The target is an SIS domain-containing protein from Oscillospiraceae.

Target sequence: MLKPGTEAIVNRYCENEPAIAAIHKSLTQAVVVLVETFQRGGKLLVCGNGGSCADADHIVGELVKAFRIERPLDSSFAASLERLGADGKLLAQKLQGGLPAINLGSHTALMTAMDNDVGSEYVFAQQVAAYGQAEDVFLGISTSGNSRNVLLAGKTAKAKGLKTLALTGRTGGEMAEEFDLILCAGAGCTEDVQDLHSKLYHAVCAAVEYELWGD

Starting nanobody, numbered sequentially rather than by an antibody scheme: QVQLVESGGGLVQAGGSLRLSCAASGATYSIFTMTWFRQAPGKEREFVAAVNLSNGRTTYLPSVKGRFTISRDNAKNTVYLQMSSLKPEDTAVYYCGGGGTFDATSEEDIDYWGQGTQVTVSS

Predicted complex (target, then binder):
């Protein structure tokens, strides 16, 4: 069960946005999936094209370090750092509790090699094949829900036993049939869908953080 | 905490139909799949049908495929099992289950159980 404060965060994001309120339950379920993934030692693999690649980077930045509240390090890890001496004590003071997340669109050399050697549509799938483990979760971002390279990565994730989440547009496209949990952003154009995606992943990241570090 | 309440069981003649309902309440965001199981006297509980609550994907026990239809009403947090062409071997207690996995077809995947509803198919 989620903490009351976690549920309150999700509720706040729904209050002023009908398109988000319409998928309130699915948004809450995405929080549960991510909390459970991180609690079992899994990581998030996330990808998207263009503006959705920027969204993937933004999500990474909200998970890997503190977003809204303090994230004290695990006490055992902090103690291990402090035993290293002066630099270790600085690390224990400065580092924040982090949640492991990787944007699959961030490795330019790999992307050009895949485009040249194999085909651009496999660039995300190849990384899921290499990095993905059964305890991990894959998040595909596609405003149309039909981005071929995202769909192929999602299929690869499913074959490896990862749970698959999607941020999509109004209809969900092909991803609605392929992915385990679908967040359909109900807007008519790419830019408006991406604006809704921002609100959705801010809600998810804030709620996940609160569940793990909040009161 | 999630509570699951089944209804719609009863006595029906072979060839007849019944519609079972399973209403979920409480922290329903913790269930990603709702699943029907059944248990005949002296037998182990067996999977009947499942539905993914997000994408609507369904899975069926082969012996009921084509006769049973699982469906969902997410607004009511309710899942239905429409049973048709019922046979005496369908006689069992039917249980609704809810789980945190997307492919919940075994008992190990179920976190919450209903109390069960009796279905009896007479010849």
């Amino acid at each position: 069960m989620l903490k009351p404060g976690t549920e309150a965060i999700v509720n706040r994001y729904c209050e002023n946005e009908p398109a988000i309120a319409a998928i309130h339950k699915s948004l809450t379920q995405a929080v549960v999936v991510l909390v459970e993934t991180f609690q079992r030692g899994g990581k998030l693999l996330v990808c998207g094209n263009g503006g959705s690649c920027a969204d993937a980077d933004h999500i990474v930045g909200e998970l890997v370090k503190a977003f809204r509240i303090e994230r004290p390090l695990d006490s055992s890890f902090a103690a291990s750092l402090e035993r290293l001496g002066a630099d270790g004590k600085l690390l224990a003071q400065k580092l924040q509790g982090g949640l492991p997340a990787i944007n699959l669109g961030s490795h330019t050399a790999l992307m050009t090699a895949m485009d040249n050697d194999v085909g651009s549509e496999y660039v995300f799938a190849q990384q899921v094949a290499a990095y993905g483990q059964a305890e991990d979760v894959f998040l595909g971002i596609s405003t149309s829900g039909n981005s071929r390279n995202v769909l192929l990565a999602g299929k690869t994730a499913k074959a490896k036993g990862l749970k698959t989440l999607a941020l999509t547009g109004r209809t969900g496209g092909e991803m609605a049939e392929e992915f385990d949990l679908i967040l359909c952003a109900g807007a008519g154009c790419t830019e408006d869908v991406q604006d809704l995606h921002s609100k959705l992943y801010h809600a998810v990241c804030a709620a996940v953080e609160y569940e793990l570090w909040g009161d | 905490q999630v509570q699951l309440v089944e209804s719609g069981g009863g006595l029906v003649q072979a060839g007849g139909s019944l519609r079972l309902s399973c209403a979920a309440s409480g922290a329903t965001y913790s269930i990603f799949t709702m699943t029907w199981f059944r248990q005949a006297p002296g037998k182990e509980r067996e999977f009947v049908a499942a539905v993914n609550l997000s994408n609507g994907r369904t899975t069926y026990l082969p012996s009921v495929k084509g006769r049973f239809t699982i469906s969902r009403d997410n607004a009511k947090n309710t899942v239905y099992l429409q049973m048709s062409s019922l046979k005496p071997e369908d006689t069992a207690v039917y249980y609704c289950g809810g789980g945190g996995t997307f492919d919940a077809t075994s008992e190990e995947d179920i976190d919450y159980w209903g109390q069960g509803t009796q279905v009896t198919v007479s010849s």

All structures and changes in binding described here are computed estimates, untested by experiment.

## Phe102 to Asp

In the binder's CDR3 loop, Phe102 rests against target Val33, Lys163, Asp180 and Leu181. What does replacing it with Asp do?

Predicted binding is far weaker, so the starting design remains the incumbent, the best design so far. No reliable pose emerges. A carboxylate probably suits neither the nonpolar side chains here nor the negative charge of target Asp180.

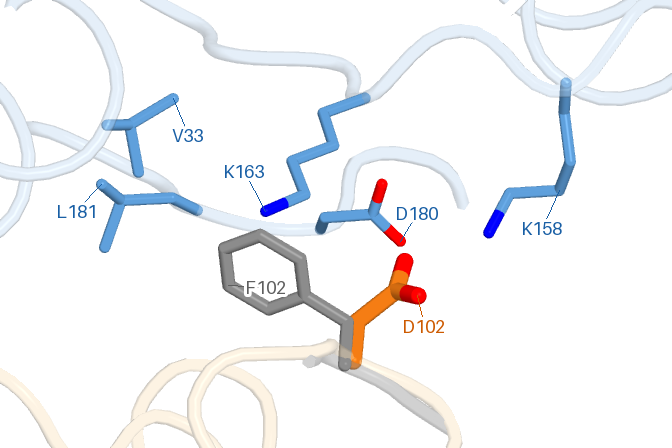
Phe102 to Asp, laid onto the earlier pose, with the old side chain gray, the new one orange and target Val33, Lys163, Asp180 and Leu181 blue. The close-ups each come from a single predicted structure, whose polar contacts are dashed; the description keeps to bonds found in a majority of the models.

## Tyr29 to Ser, Phe102 to Tyr

Tyr29, in the binder's CDR1, lies against target Leu2, Thr28 and Val32 and hydrogen-bonds to Glu7 and the Leu2 backbone. What if it becomes Ser while binder Phe102, beside target Val33 and Leu181, becomes Tyr?

Computed binding drops sharply, and the variant cannot be placed with confidence. Losing the ring at position 29 is a plausible cause, but the two effects cannot be separated.

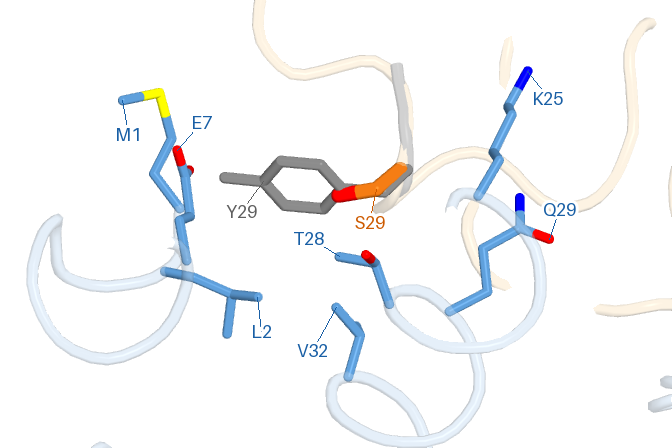
Tyr29 to Ser, laid onto the earlier pose near target Leu2, Glu7, Thr28 and Val32.

## Tyr29 to Phe

Binder Tyr29 offers both packing and hydrogen bonds around target Leu2 and Glu7. What happens with Phe, which removes only the hydroxyl?

The variant is predicted to bind far worse. Its pose is uncertain, but the comparison suggests that the hydroxyl's hydrogen bonding helps anchor the loop.

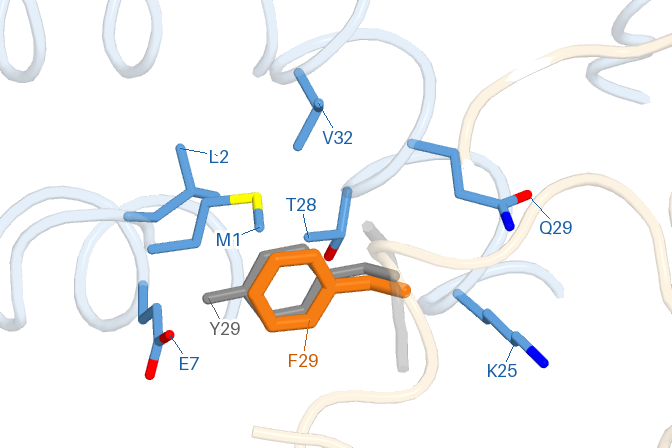
Tyr29 to Phe, with target Leu2, Glu7, Thr28 and Val32.

## Tyr29 to Arg, Phe102 to Asp

The binder's Tyr29 and Phe102 cover target Val32 and Val33, respectively. How does a variant with Arg and Asp in their places fare?

The pair is predicted to destabilize the complex greatly, leaving no dependable contacts to inspect. Both replacements bring charge to partly nonpolar surfaces, where shedding water is probably costly.

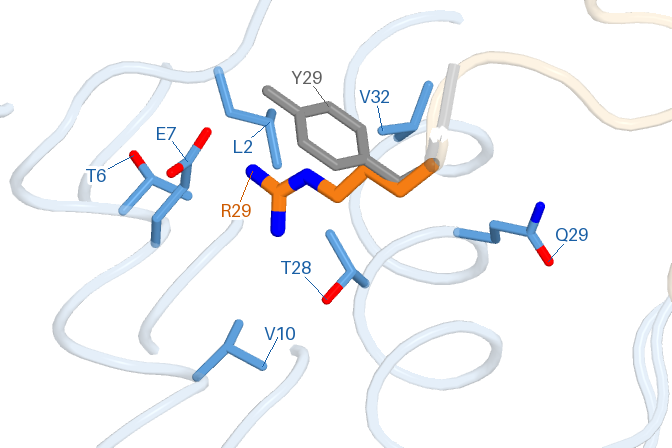
Tyr29 to Arg, overlaid on the earlier pose beside target Leu2, Glu7 and Val32.

## Tyr29 to Arg, Ser54 to Gly

Ser54, in the binder's CDR2, touches target Leu181 and hydrogen-bonds to the Ile182 backbone. What if it becomes Gly while binder Tyr29, the partner of target Glu7, becomes Arg?

Predicted binding is much weaker, with no settled pose. Arg could in principle pair with Glu7, but may fit poorly where the ring sat, and Gly has no hydroxyl to offer. Either change could be responsible.

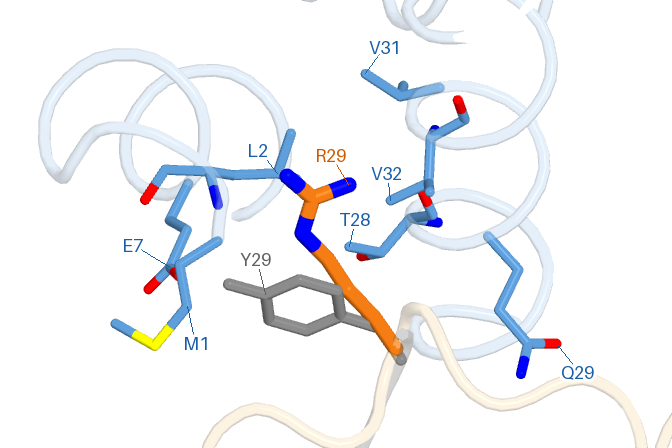
Tyr29 to Arg, superimposed on the earlier pose near target Leu2, Glu7 and Thr28.

## Leu53 to Trp

Binder Leu53, in CDR2, makes no consistent contact with the target. What does Trp do here?

This variant is predicted to bind better and becomes the incumbent. Trp53 lies against target Lys25, probably because the larger indole reaches a side chain that Leu could not.

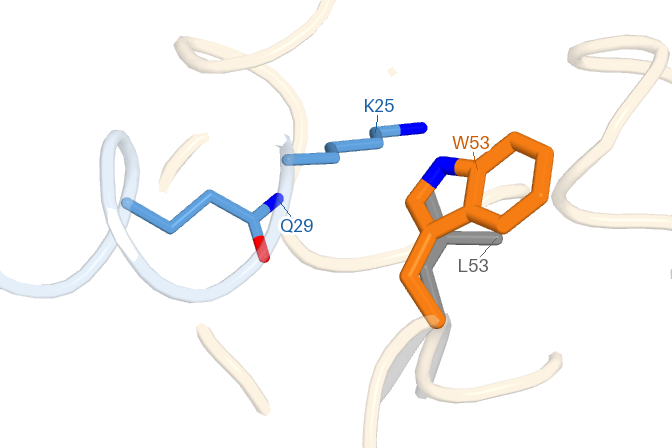
Leu53 to Trp, with target Lys25 and Gln29.

## Phe32 to Tyr, Arg57 to Ser

Binder Phe32, in CDR1, sits against Gln29, Val32 and Val33 of a target helix. Binder Arg57, in CDR2, hydrogen-bonds to the target's Glu177 backbone, near the similarly charged Lys158. What follows when they become Tyr and Ser?

Computed binding goes down. Tyr32 loses target Val32, and Ser57 holds no lasting contact. Packing also disappears between binder Ala27 and target Met1, and between binder Tyr29 and target Glu7. CDR1 may have shifted, though neither replacement can be blamed alone.

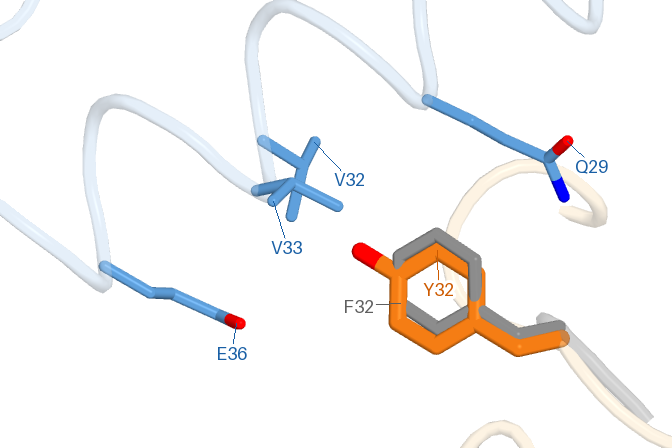
Phe32 to Tyr, with target Gln29, Val32, Val33 and Glu36.

## Tyr29 to Arg, Asn52 to Val

Binder Asn52, in CDR2, hydrogen-bonds to the target's Asp180 backbone, while Tyr29 engages target Leu2, Glu7, Thr28 and Val32. How does Val at 52 combine with Arg at 29?

The variant is predicted to bind far worse, and its placement is unresolved. Val has no side-chain group for hydrogen bonding, but losing Tyr29 could account for the result by itself.

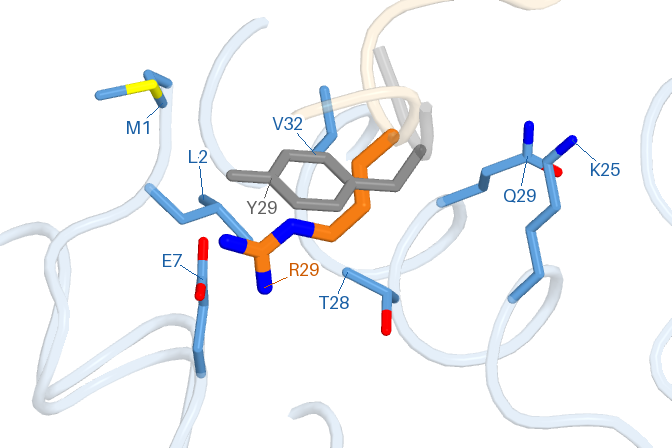
Tyr29 to Arg, laid onto the earlier pose among target Leu2, Glu7, Thr28 and Val32.

## Ser54 to Phe

Binder Ser54 meets a target strand at Leu181 and Ile182. What is the effect of putting Phe there?

Computed binding falls steeply, and no trustworthy pose remains. The ring probably crowds a site where a small hydroxyl could reach the target backbone.

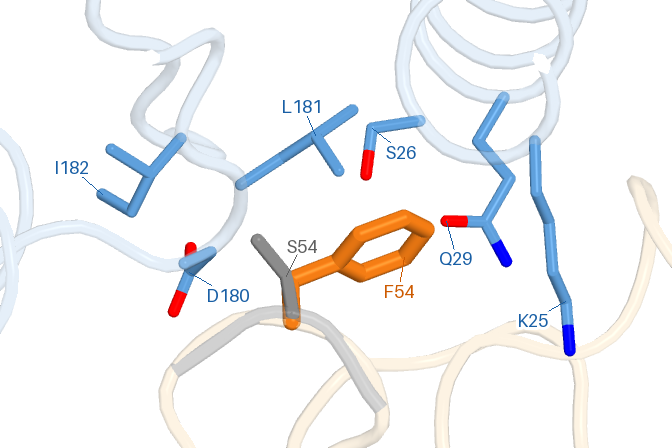
Ser54 to Phe, overlaid on the earlier pose near target Asp180, Leu181 and Ile182.

## Tyr29 to His

Binder Tyr29 both packs against and hydrogen-bonds to target Leu2 and Glu7. How does His, another polar ring, compare?

Predicted binding is far weaker, without a clear bound arrangement. His is shorter and probably cannot put a polar group where the Tyr hydroxyl sits.

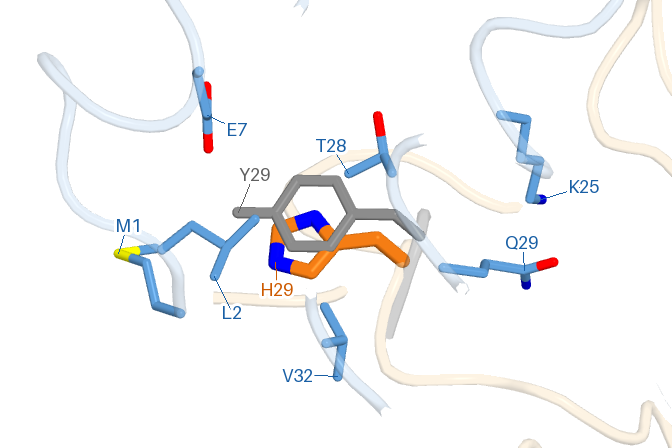
Tyr29 to His, with target Leu2, Glu7, Thr28 and Val32.

## Phe102 to Leu

Binder Phe102 occupies the patch formed by target Val33, Lys163, Asp180 and Leu181. What happens with Leu, which is also nonpolar?

The replacement is predicted to destabilize the complex severely. Its contacts cannot be assigned reliably, but hydrophobicity alone seems insufficient: the ring's size and flat shape probably matter.

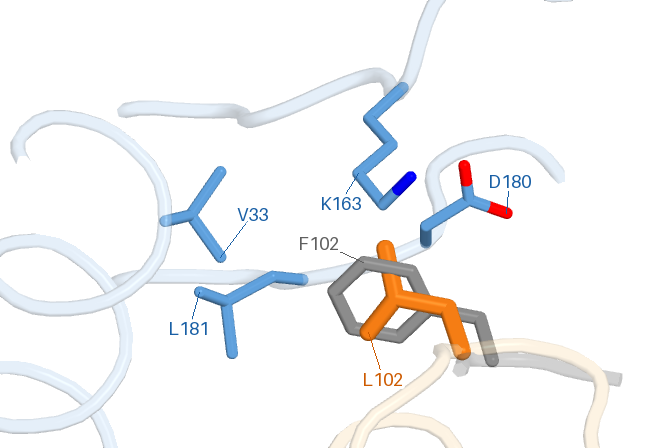
Phe102 to Leu, with target Val33, Lys163, Asp180 and Leu181.

## Ser30 to Leu

Binder Ser30, in CDR1, has no regular partner on the target. What changes when it becomes Leu?

Computed binding goes up, and Leu30 joins Trp53 in the incumbent. The new side chain touches target Met1, probably burying extra nonpolar surface.

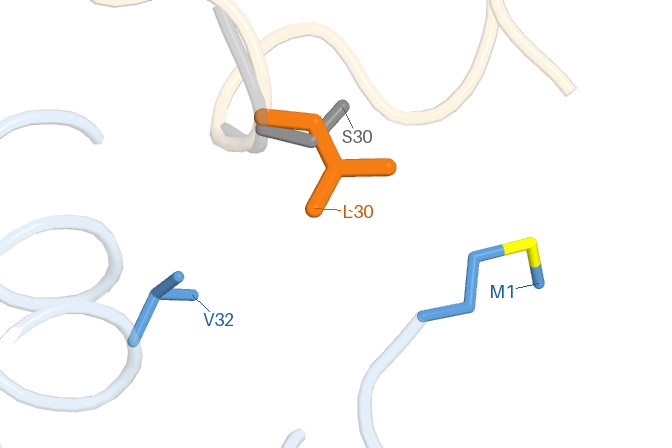
Ser30 to Leu, with target Met1 and Val32.

## Gly100 to Arg, Thr101 to Lys

In the binder's CDR3, Gly100 only grazes target Lys163, and Thr101 has no persistent contact. What do Arg and Lys do in their places?

Together they are predicted to stabilize the complex, and both enter the incumbent. Arg100 forms a salt bridge with target Glu36 and hydrogen-bonds through its own backbone to Lys163. Binder Leu30 gains contact with target Val32, while Lys101 finds no steady partner. The salt bridge is a plausible explanation, although this variant does not isolate it.

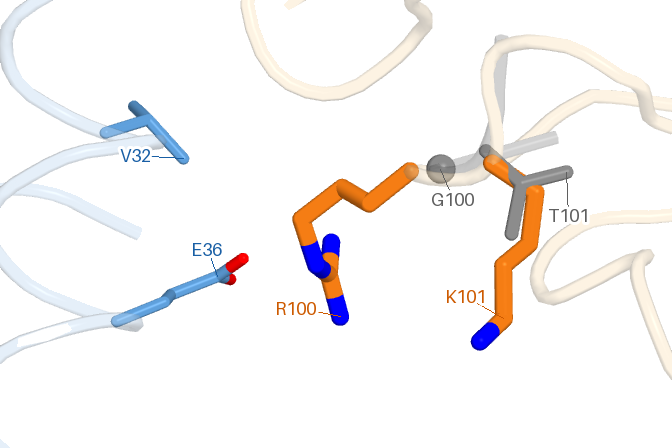
Gly100 to Arg and Thr101 to Lys, with target Val32 and Glu36.

## Arg100 to Tyr

Binder Arg100 now engages target Glu36 and Lys163. How does Tyr fare there?

It is predicted to bind worse, so Arg stays. Tyr100 merely brushes both residues, losing the salt bridge and backbone hydrogen bond. This supports a role for positive charge opposite Glu36.

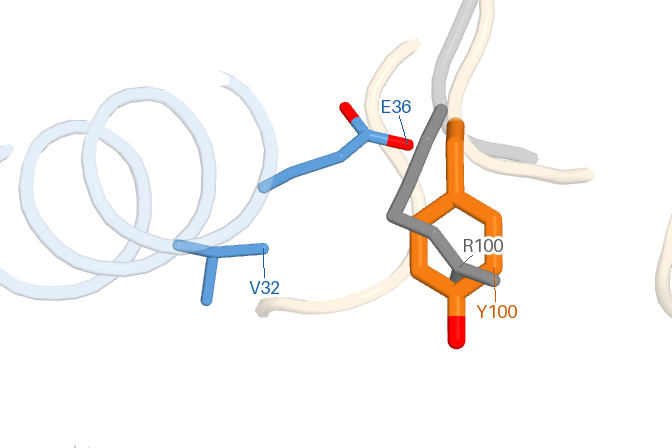
Arg100 to Tyr, with target Val32 and Glu36.

## Ile31 to His

Binder Ile31, in CDR1, hydrogen-bonds through its backbone to target Gln29. What results from changing it to His?

Predicted binding is weaker. His31 keeps the same bond, so the contacts do not explain the difference.

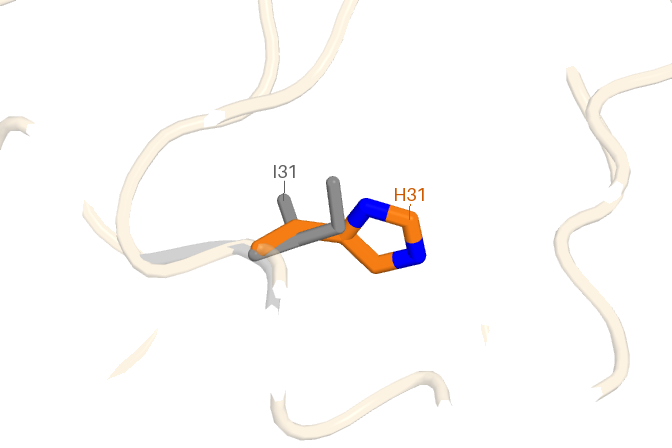
Ile31 to His, with no target residue near enough to be drawn.

## Phe32 to Gly

Binder Phe32 covers target Gln29, Val32 and Val33. What happens when Gly takes its place?

Computed binding goes down sharply. Gly32 scarcely reaches Gln29, probably leaving the valines uncovered. Binder Asp103 is no longer close to the like charge of target Asp180, but any relief appears too small to compensate.

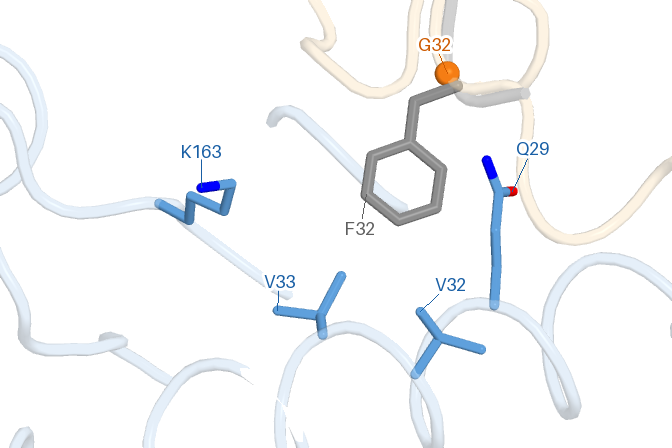
Phe32 to Gly, with target Gln29, Val32, Val33 and Lys163.

## What the predictions favor

The best design carries Ser30 to Leu, Leu53 to Trp, Gly100 to Arg and Thr101 to Lys. It is predicted to bind far better than the start, with moderate confidence in the modeled interface.

Final sequence: QVQLVESGGGLVQAGGSLRLSCAASGATYLIFTMTWFRQAPGKEREFVAAVNWSNGRTTYLPSVKGRFTISRDNAKNTVYLQMSSLKPEDTAVYYCGGGRKFDATSEEDIDYWGQGTQVTVSS

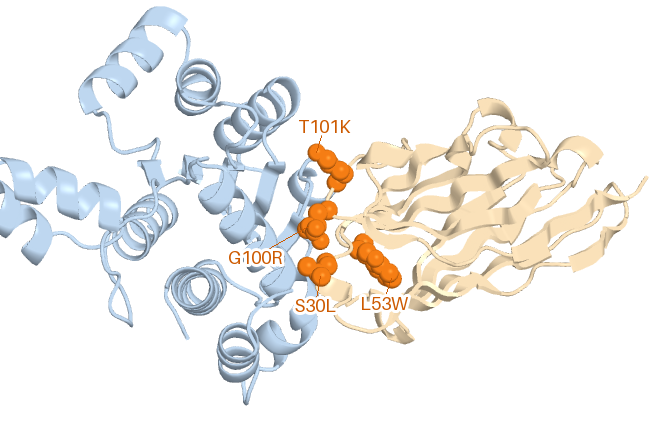
The final complex, with the target pale blue, the binder pale orange and side chains that differ from the start as orange spheres.

The predictions favor an aromatic core on the binder: Tyr29, with its hydroxyl, at target Leu2 and Glu7; Phe32 over target Val32 and Val33; and Phe102 against target Val33 and Leu181. Small polar binder residues, Asn52, Ser54 and Asn55, hydrogen-bond to the target backbone between Phe179 and Ile182.

Predicted gains come from binder positions that initially touch little: nonpolar Leu at 30, bulky Trp at 53, and positive Arg at 100 facing target Glu36, introduced alongside Lys101. In the final model, Leu30 contacts target Val32 rather than Met1, and Trp53 has no steady contact, so its role is less certain.

The predictions argue against shrinking or charging the aromatic core, removing the Tyr29 hydroxyl, putting a large ring at 54, replacing Ile31 with His, or giving up the salt bridge at 100.